# Mutating a nanobody against a DUF1570 domain-containing protein

The target is a DUF1570 domain-containing protein from Blastopirellula.

Target sequence: MTSGLILRFGLLAAFGATAGCALWNRTAPPPQSALVMPTIAAGNLIILADFPLPDDDAVRKDVESLRADLANNLQVPIEDVPIQVHLYQDADVYRQVVAQRFPQLTGRRAVFVNDASGAHVYAHWSDQVSTDLRHELTHAYLNANIGRLPLWLDEGLAEYFEVPPQPGRINPEHLPTLNGALQNGGWRPNLDRLATIDRPEAMTQLDYAESWLWIHYLMSGQQRGVITAKLAAESRQELVDPITLQIRHGNADAELAATQYLVAISRR

Starting nanobody, numbered sequentially along the chain: EVKLVESGGGLVQPGGSLRLSCAASGSVSSLIAMGWYRQTPGKQRDLVADILPDGNTIYGDSVKGRFTISRDNTKNTVYLQMNSLKPEDTAVYYCYGLTLTGEDYWGQGTQVTVSS

Backbone model:
């Protein structure tokens, strides 16, 4: 009865990509009653837009394909849970809504919130909206179907699935970030350090990129069973060892393996 | 310095099989991946298969399910088992080695021809 009040914030790697001139856009708060415009449904997911969507069918198909993508790759059922997606045409309106309702999330391209009123995603309509929705809906579906995950695992999965299924499935922001850090000589993958980060505001852009690398490494090889077994156990609320121990059990030199993997995929 | 020597190429009929070998010598401990690329005239080299030190393998899409890369660490040798060969697999196959710093080493190449 008491666990329904746990507010979960799926923190957003997409935030760091947009540094724009946020200080000039303080003109008009959105009226809350004017934002109620139910437009389309994708099962139990409802999209509420403050403008007529230009292609309802494409947005709906993108959302439905993500559920299949998650279920197929993670090998756990991903149930069609109620989610409200709030889309804003004007970026200034979006920013004002987030600043008023979730001031700790200001500056993010999209946000996921799970509170007493349910699961909500907020995003502005942009060239990046498909990526942003896939990222936040990944948090929403993992939260609803699996539950609590270590921060790096939760964010790494969101960074992985924001890229649609395609050969290689490279995240175009993260691979260059990782290659630059590796070439500078001051960084290597370090899963134990990454796993100590328990607050989203403590994650750097490089921490998001490393989280993506670990998921990409594990999902594309023989070690994907470590992820799927962890998620299956969590979905059954089973007490299991930390996933970091399972990764090391499979390969004691996992950081070296992840580094070698990064160099190999960078050749592609 | 790493030296890579391929063997096992040749002529085979469609649907047939062939096994390539690549022996590495020299500073072999510097390698973080070994594998195979192939090239047809006038085209870029395409990845066929890689094997990493932890045994993880990466295949080009056109060969998945038909080709298998393996390694014998005692001989510093990688193998490419090619089954269900098609005329499209006709190419020069190059053994390839990659270091952690991104340096490439290439064998001389061995011709594989799939033709009736």
């Amino acid at each position: 009865m008491t666990s329904g009040l746990i507010l979960r914030f799926g923190l957003l790697a997409a935030f760091g990509a947009t540094a724009g001139c946020a200080l000039w856009n303080r003109t008009a708060p959105p009226p809350q009653s004017a934002l109620v415009m139910p437009t389309i449904a994708a099962g139990n997911l409802i999209i509420l837009a403050d403008f007529p969507l230009p292609d309802d069918d494409a947005v709906r198909k993108d959302v439905e394909s993500l559920r299949a993508d998650l279920a197929n790759n993670l090998q756990v059922p991903i149930e069609d849970v109620p989610i409200q997606v709030h889309l804003y045409q004007d970026a200034d309106v979006y920013r004002q809504v987030v600043a008023q309702r979730f001031p700790q999330l200001t500056g993010r391209r999209a946000v996921f919130v799970n509170d007493a009123s349910g699961a909500h995603v907020y995003a502005h309509w942009s060239d990046q909206v498909s990526t942003d929705l896939r990222h936040e809906l990944t948090h929403a579906y993992l939260n609803a179907n699996i539950g609590r995950l270590p921060l790096w695992l939760d964010e790494g999965l969101a960074e992985y699935f924001e890229v649609p299924p395609q050969p290689g499935r490279i995240n175009p922001e993260h691979l260059p970030t990782l290659n630059g850090a590796l070439q500078n000589g001051g960084w290597r993958p370090n899963l134990d350090r990454l796993a100590t980060i328990d607050r989203p505001e403590a994650m750097t852009q490089l921490d998001y990129a490393e989280s993506w690398l670990w998921i990409h490494y594990l999902m594309s090889g023989q070690q994907r069973g470590v992820i799927t077994a962890k998620l299956a156990a969590e979905s059954r609320q089973e007490l299991v060892d930390p996933i970091t121990l399972q990764i090391r059990h499979g390969n004691a030199d996992a950081e070296l393996a992840a580094t070698q993997y990064l160099v190999a995929i960078s050749r592609r | 310095e790493v030296k890579l020597v391929e063997s096992g190429g040749g002529l085979v009929q469609p649907g047939g099989s062939l096994r390539l070998s690549c022996a590495a010598s020299g500073s072999v401990s510097s390698l973080i991946a070994m594998g195979w690329y192939r090239q047809t005239p006038g085209k870029q080299r395409d990845l066929v298969a890689d094997i990493l030190p932890d045994g993880n393998t990466i295949y080009g899409d056109s060969v998945k399910g038909r080709f298998t890369i393996s390694r014998d660490n005692t001989k510093n040798t990688v193998y490419l088992q090619m089954n269900s060969l098609k005329p499209e697999d006709t190419a020069v196959y190059y053994c390839y080695g990659l270091t952690l710093t991104g340096e490439d080493y290439w064998g001389q190449g061995t011709q594989v021809t799939v033709s009736s």

All structures and binding effects here are predictions from computer models, not measurements.

## 1. Candidate D54N

The CDR2 mutation D54N is predicted to weaken binding. In the parent sequence, the binder's Asp54 hydrogen-bonds to target Tyr217 and rests against Ala257, both in helices. Asparagine is similar in size but neutral, and it replaces an acceptor oxygen with a donor group. That may upset the Tyr217 bond in this setting, although the candidate has no reliable pose in which to check. The parent sequence stays.

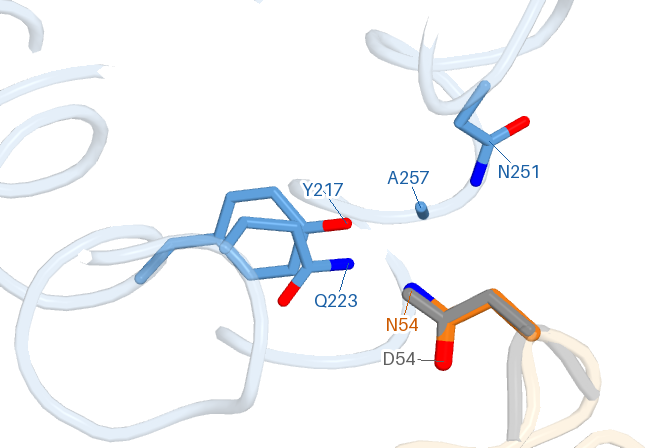
D54N overlaid on the parent pose near Tyr217 and Ala257, with the old side chain gray, the new one orange and target residues blue. In every panel, a dashed line is a polar contact in that particular model; a bond that most other predictions lack is treated as absent in the text.

## 2. Candidate P53S

With P53S in CDR2, the predicted association with the target seems to hold. The binder's Pro53 lies against the helical target residue Gln260, and serine turns this into a hydrogen bond. Binder Asn56 also gains a hydrogen bond to target Ser220. The polar gains may merely offset the lost packing of the proline ring, and the mutation is not kept.

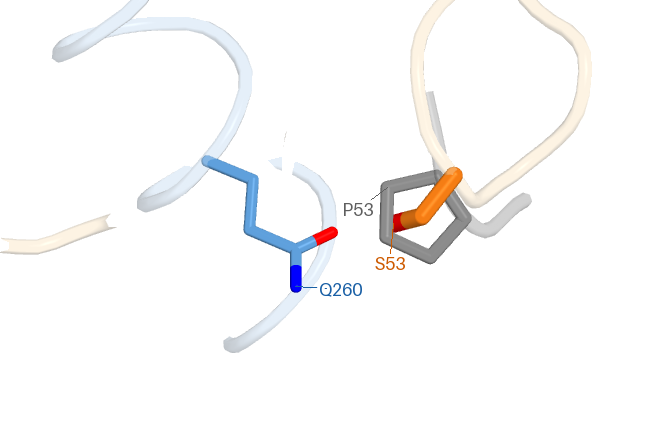
P53S beside target Gln260.

## 3. Candidate D54E with N56S

If D54E and N56S are applied together in CDR2, binding is expected to go down. The first lengthens the acid that bonds to target Tyr217. The second shortens binder Asn56, which only grazes target Tyr217, Ser220, Gly221, Gln222 and Tyr261. No dependable pose emerges, and this candidate alone cannot apportion the blame. Both mutations are dropped.

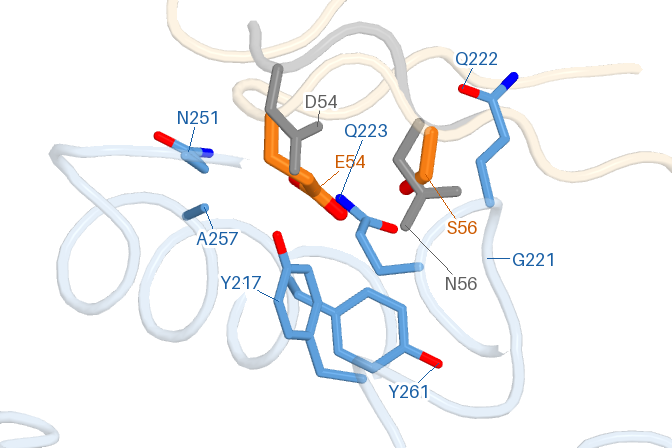
D54E and N56S overlaid on the parent pose, near target Tyr217, Gly221, Gln222, Ala257 and Tyr261.

## 4. Candidate I58V

With I58V in CDR2, the binder is predicted to underperform the parent sequence. Its Ile58 leans on Arg268, the loop residue that ends the target chain. Valine is one carbon shorter and may not reach the arginine as well. The model cannot place this candidate with confidence, so that explanation is tentative, and Ile58 stays.

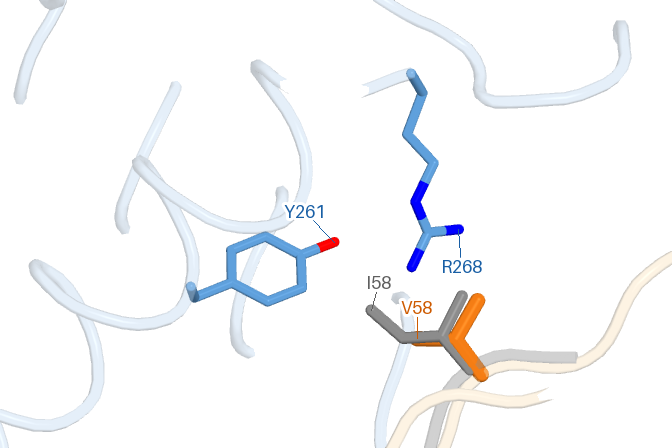
I58V overlaid on the parent pose, with target Tyr261 and Arg268.

## 5. Candidate I32L

I32L, in CDR1, weakens the computed binding. The binder's Ile32 sits against Gln260 and Val263 on a target helix. Leucine is just as large and hydrophobic but branches farther from the backbone, so it may put bulk where the helix leaves little room. No trustworthy pose is available to confirm this, and the mutation is discarded.

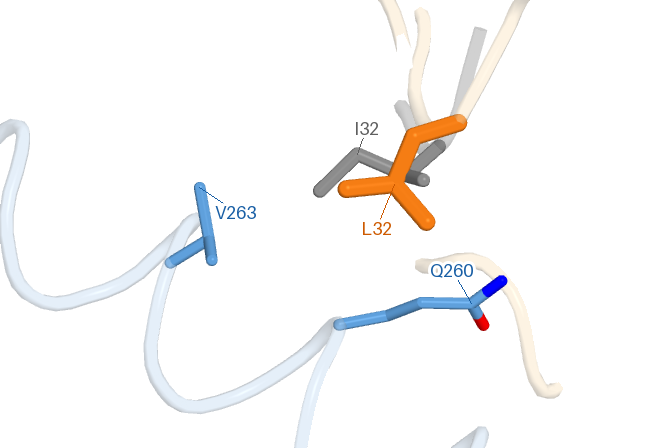
I32L overlaid on the parent pose, facing target Gln260 and Val263.

## 6. Candidate N56G

With N56G in CDR2, the modelled association seems to deteriorate, and the pose becomes uncertain. The binder's Asn56 makes only glancing contact around target Ser220 and Gly221, which hardly explains the loss. Glycine removes the polar side chain and frees the backbone, either of which could unsettle CDR2. Asn56 is retained.

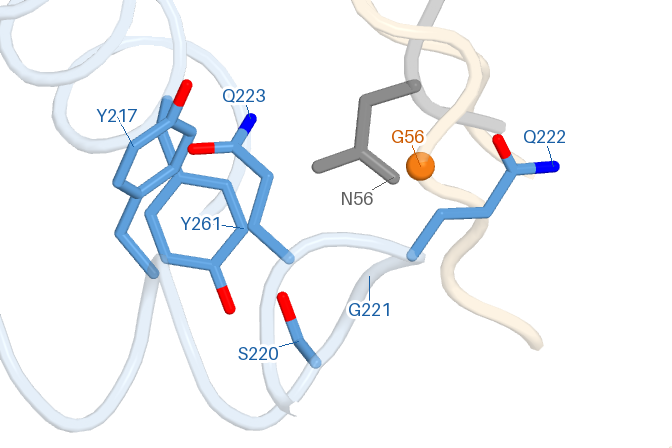
N56G near target Tyr217, Ser220, Gly221, Gln222 and Tyr261.

## 7. Candidate D104Q

If D104Q is introduced in CDR3, predicted binding goes down. The binder's Asp104 forms a salt bridge with the helical target residue Arg267. Glutamine can hydrogen-bond but has no negative charge to pair with the arginine. The candidate yields no convincing pose, plausibly because this anchor is gone, and the parent sequence stands.

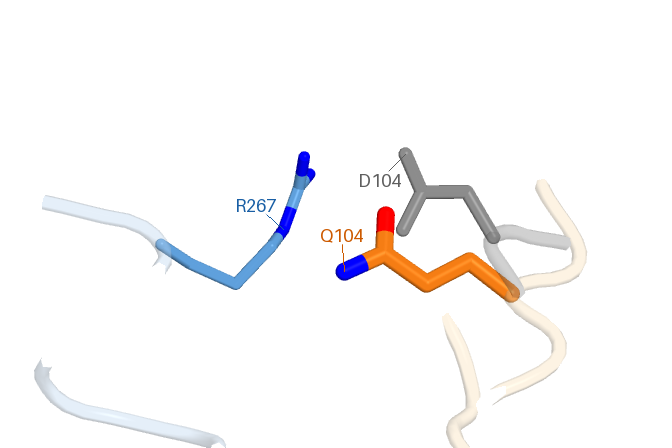
D104Q overlaid on the parent pose, opposite target Arg267.

## 8. Candidate D54E

With only D54E in place, the binder is expected to fall short of the parent sequence. Glutamate keeps the charge of Asp54 but carries it one methylene farther out, perhaps too far for the site between target Tyr217 and Ala257. The pose is again unreliable, and the mutation is rejected. D54E could therefore account for the loss in candidate 3, leaving the effect of N56S unknown.

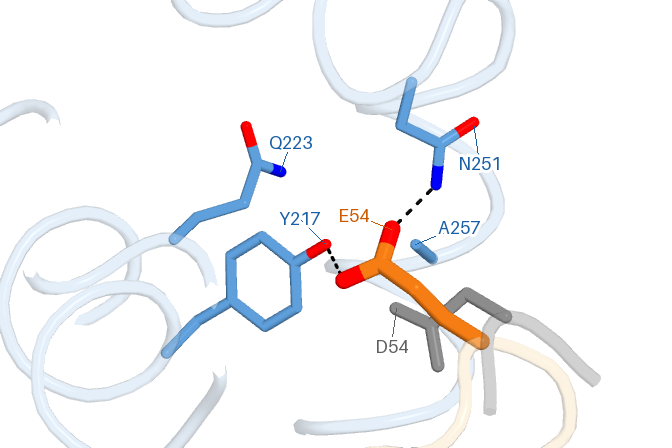
D54E near target Tyr217 and Ala257.

## 9. Candidate D54N with I58E

D54N and I58E, both in CDR2, are together predicted to strengthen binding. Glu58 keeps the contact that Ile58 has with target Arg268 and adds a salt bridge. The pose shifts as well. Where Asp54 bonds to target Tyr217 and touches Ala257, Asn54 hydrogen-bonds to the Tyr217 backbone and to Ser220, and nestles against Tyr217, Gly221 and Tyr261. Its own backbone bonds to that of Gln222.

Elsewhere, binder Ile32 reaches target Ala264, and Asn56 bonds to the backbone of Ser220. Binder Leu52 picks up contact with Arg268, while framework Leu47 loses it.

D54N alone is unfavorable and I58E is not tested alone, so the gain belongs to the pair. One reading is that the new salt bridge supports a pose in which the amide of Asn54 finds partners. This candidate becomes the parent sequence.

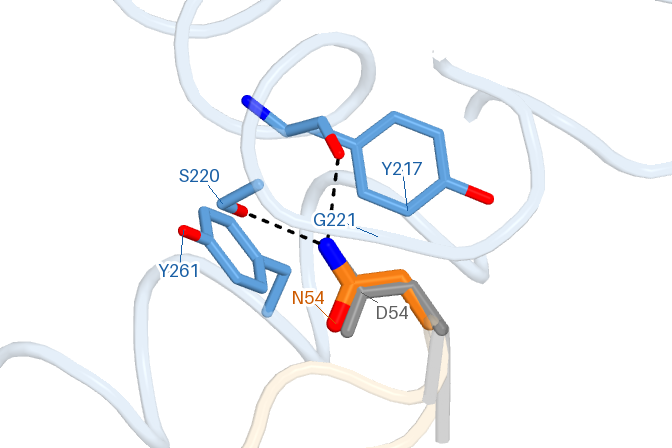
D54N with the old binder overlaid on the new pose, among target Tyr217, Ser220, Gly221 and Tyr261.

## 10. Candidate G55Q

With G55Q in CDR2, the predicted association appears to worsen. The binder's Gly55 just brushes Gln222 in the target loop, and glutamine makes fuller contact with it. However, neighboring Asn54 loses its packing against target Tyr217 and its hydrogen bonds to the backbones of Tyr217 and Gln222. Glycine probably allows the close approach or backbone shape that those contacts need, and it stays.

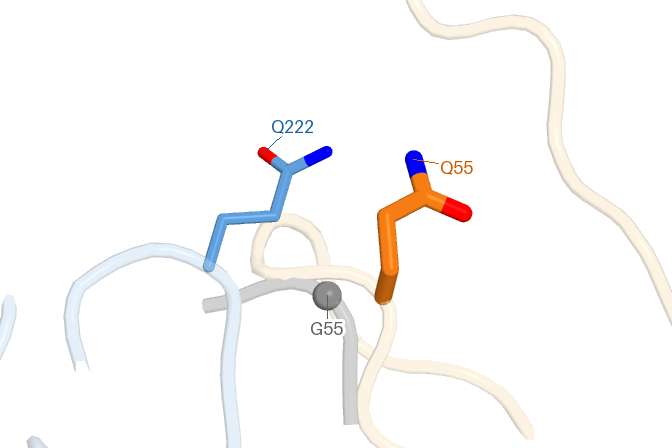
G55Q next to target Gln222.

## 11. Candidate I32A

If I32A is made in CDR1, binding is predicted to go up by a large margin. The binder's Ile32 touches target Gln260, Val263 and Ala264, and alanine keeps only the first two. In exchange, the backbones of binder Ser29 and Leu31 now hydrogen-bond to Gln260. Removing bulk seems to let CDR1 settle against the helix, which also fits the poor showing of leucine here. I32A joins the parent sequence.

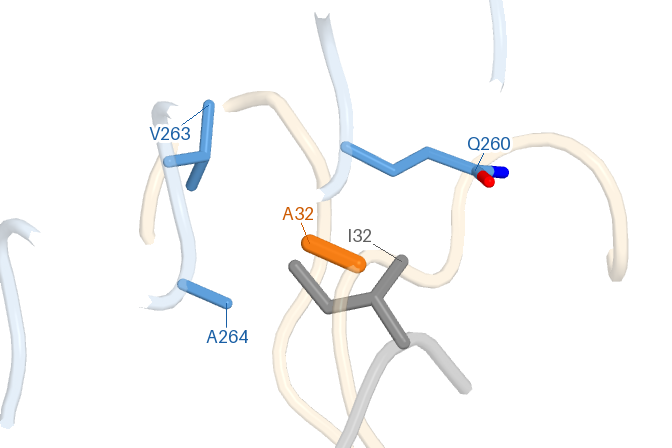
I32A facing target Gln260, Val263 and Ala264.

## 12. Candidate N56A

With N56A in CDR2, the binder is computed to trail the parent sequence. By this stage its Asn56 hydrogen-bonds to both target Arg268 and the backbone of Ser220. Alanine still touches Ser220 but makes neither bond. As with glycine earlier, losing the amide is a likely cause, so Asn56 remains.

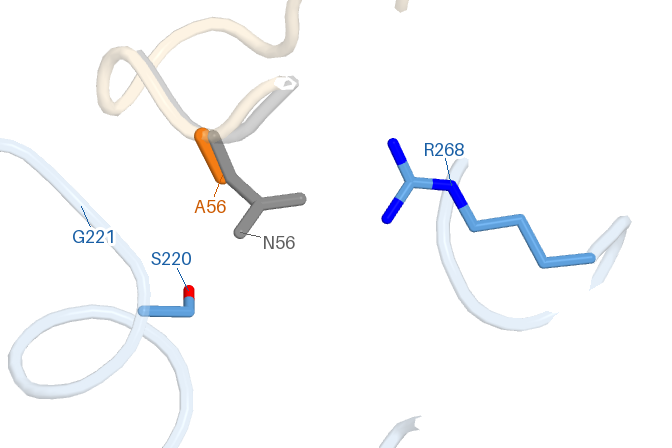
N56A with target Ser220, Gly221 and Arg268.

## 13. Candidate T57A

The CDR2 mutation T57A leaves predicted binding about as it is. Threonine and alanine alike only skim target Arg268, so this side chain seems to contribute little. The backbone of binder Asn56 gains a hydrogen bond to Arg268 without any clear benefit, and the mutation is not carried forward.

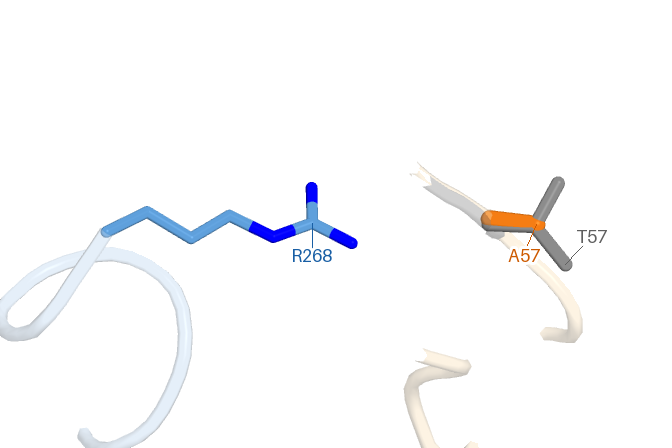
T57A near target Arg268.

## 14. Candidate L100V

With L100V in CDR3, the modelled association seems to hold steady. The binder's Leu100 lies against Thr259 and Gln260 on the target helix, and the smaller valine keeps both contacts. This patch apparently accepts either hydrophobic shape. With nothing gained, the parent sequence keeps Leu100.

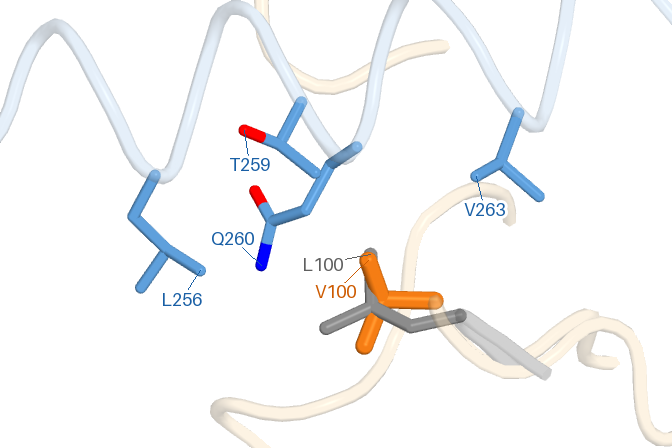
L100V against target Leu256, Thr259, Gln260 and Val263.

## 15. Candidate L98I

If L98I is applied in CDR3, binding is expected to drop. Both leucine and isoleucine rest against target Arg267, so the contacts do not explain the difference. Isoleucine branches next to the backbone and may fit less comfortably at the base of the loop. Leu98 is kept.

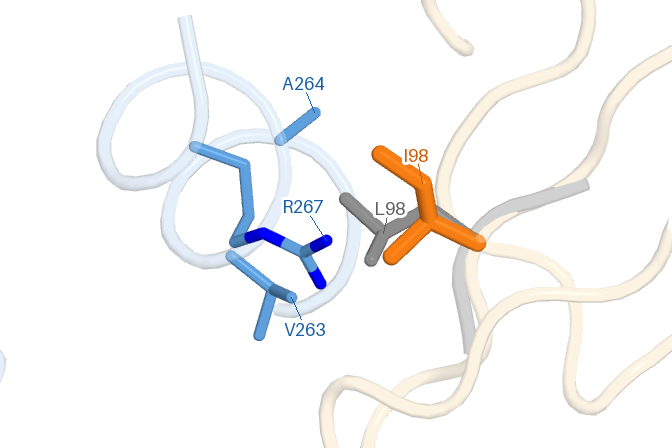
L98I beside target Val263, Ala264 and Arg267.

## 16. Candidate P53T

With P53T in CDR2, the binder is predicted to outperform the parent sequence. Its Pro53 now contacts target Ala257 and Gln260. Threonine preserves both contacts and adds a hydrogen bond to the Ala257 backbone, while binder Leu98 gains contact with Ala264. Having both a methyl and a hydroxyl may let threonine pack and bond at once. Serine brings no gain at this position, but it is tested in an earlier parent sequence, so the comparison is imperfect. P53T is kept.

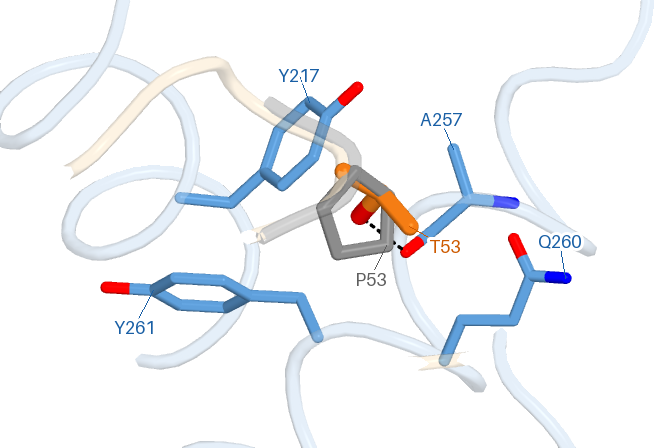
P53T among target Tyr217, Ala257, Gln260 and Tyr261.

## What the predictions favor against this target

The best design carries I32A, P53T, D54N and I58E. It is predicted to bind far better than the starting nanobody, with a confidently modelled interface.

Final sequence: EVKLVESGGGLVQPGGSLRLSCAASGSVSSLAAMGWYRQTPGKQRDLVADILTNGNTEYGDSVKGRFTISRDNTKNTVYLQMNSLKPEDTAVYYCYGLTLTGEDYWGQGTQVTVSS

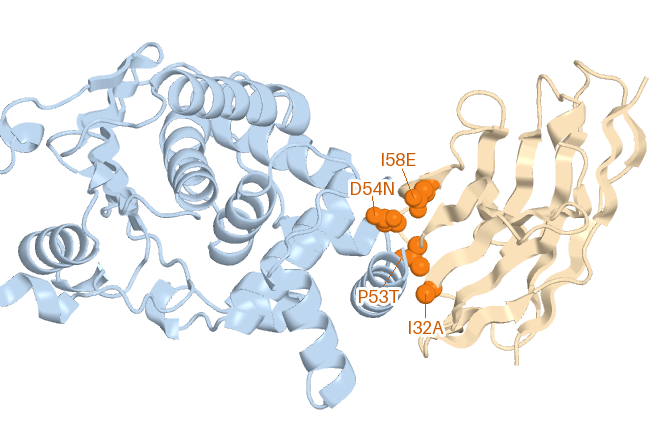
The final complex, with the target pale blue, the binder pale orange and the side chains that differ from the start as orange spheres.

The predictions favor acids opposite the target's two terminal arginines: binder Asp104 for Arg267, and Asp50 and Glu58 for Arg268. Along the helix from target Ala257 to Ala264, they favor a close fit over bulk. A small Ala32 appears to let the CDR1 backbone reach Gln260, and Thr53 supplies both packing and a hydrogen bond. Binder Leu52, Leu98 and Leu100 provide hydrophobic contact, with valine tolerated at position 100.

Around target Tyr217 to Gln222, the models favor short amides that can bond to the target backbone. These are binder Asn54, which is favorable only alongside Glu58, and Asn56, with a glycine between them. Position 57 seems to matter little.

The changes to avoid, on these predictions, are large aliphatic residues at binder position 32, glutamate at 54, glutamine at 55, loss of the amide at 56, valine at 58, isoleucine at 98 and loss of the charge at 104.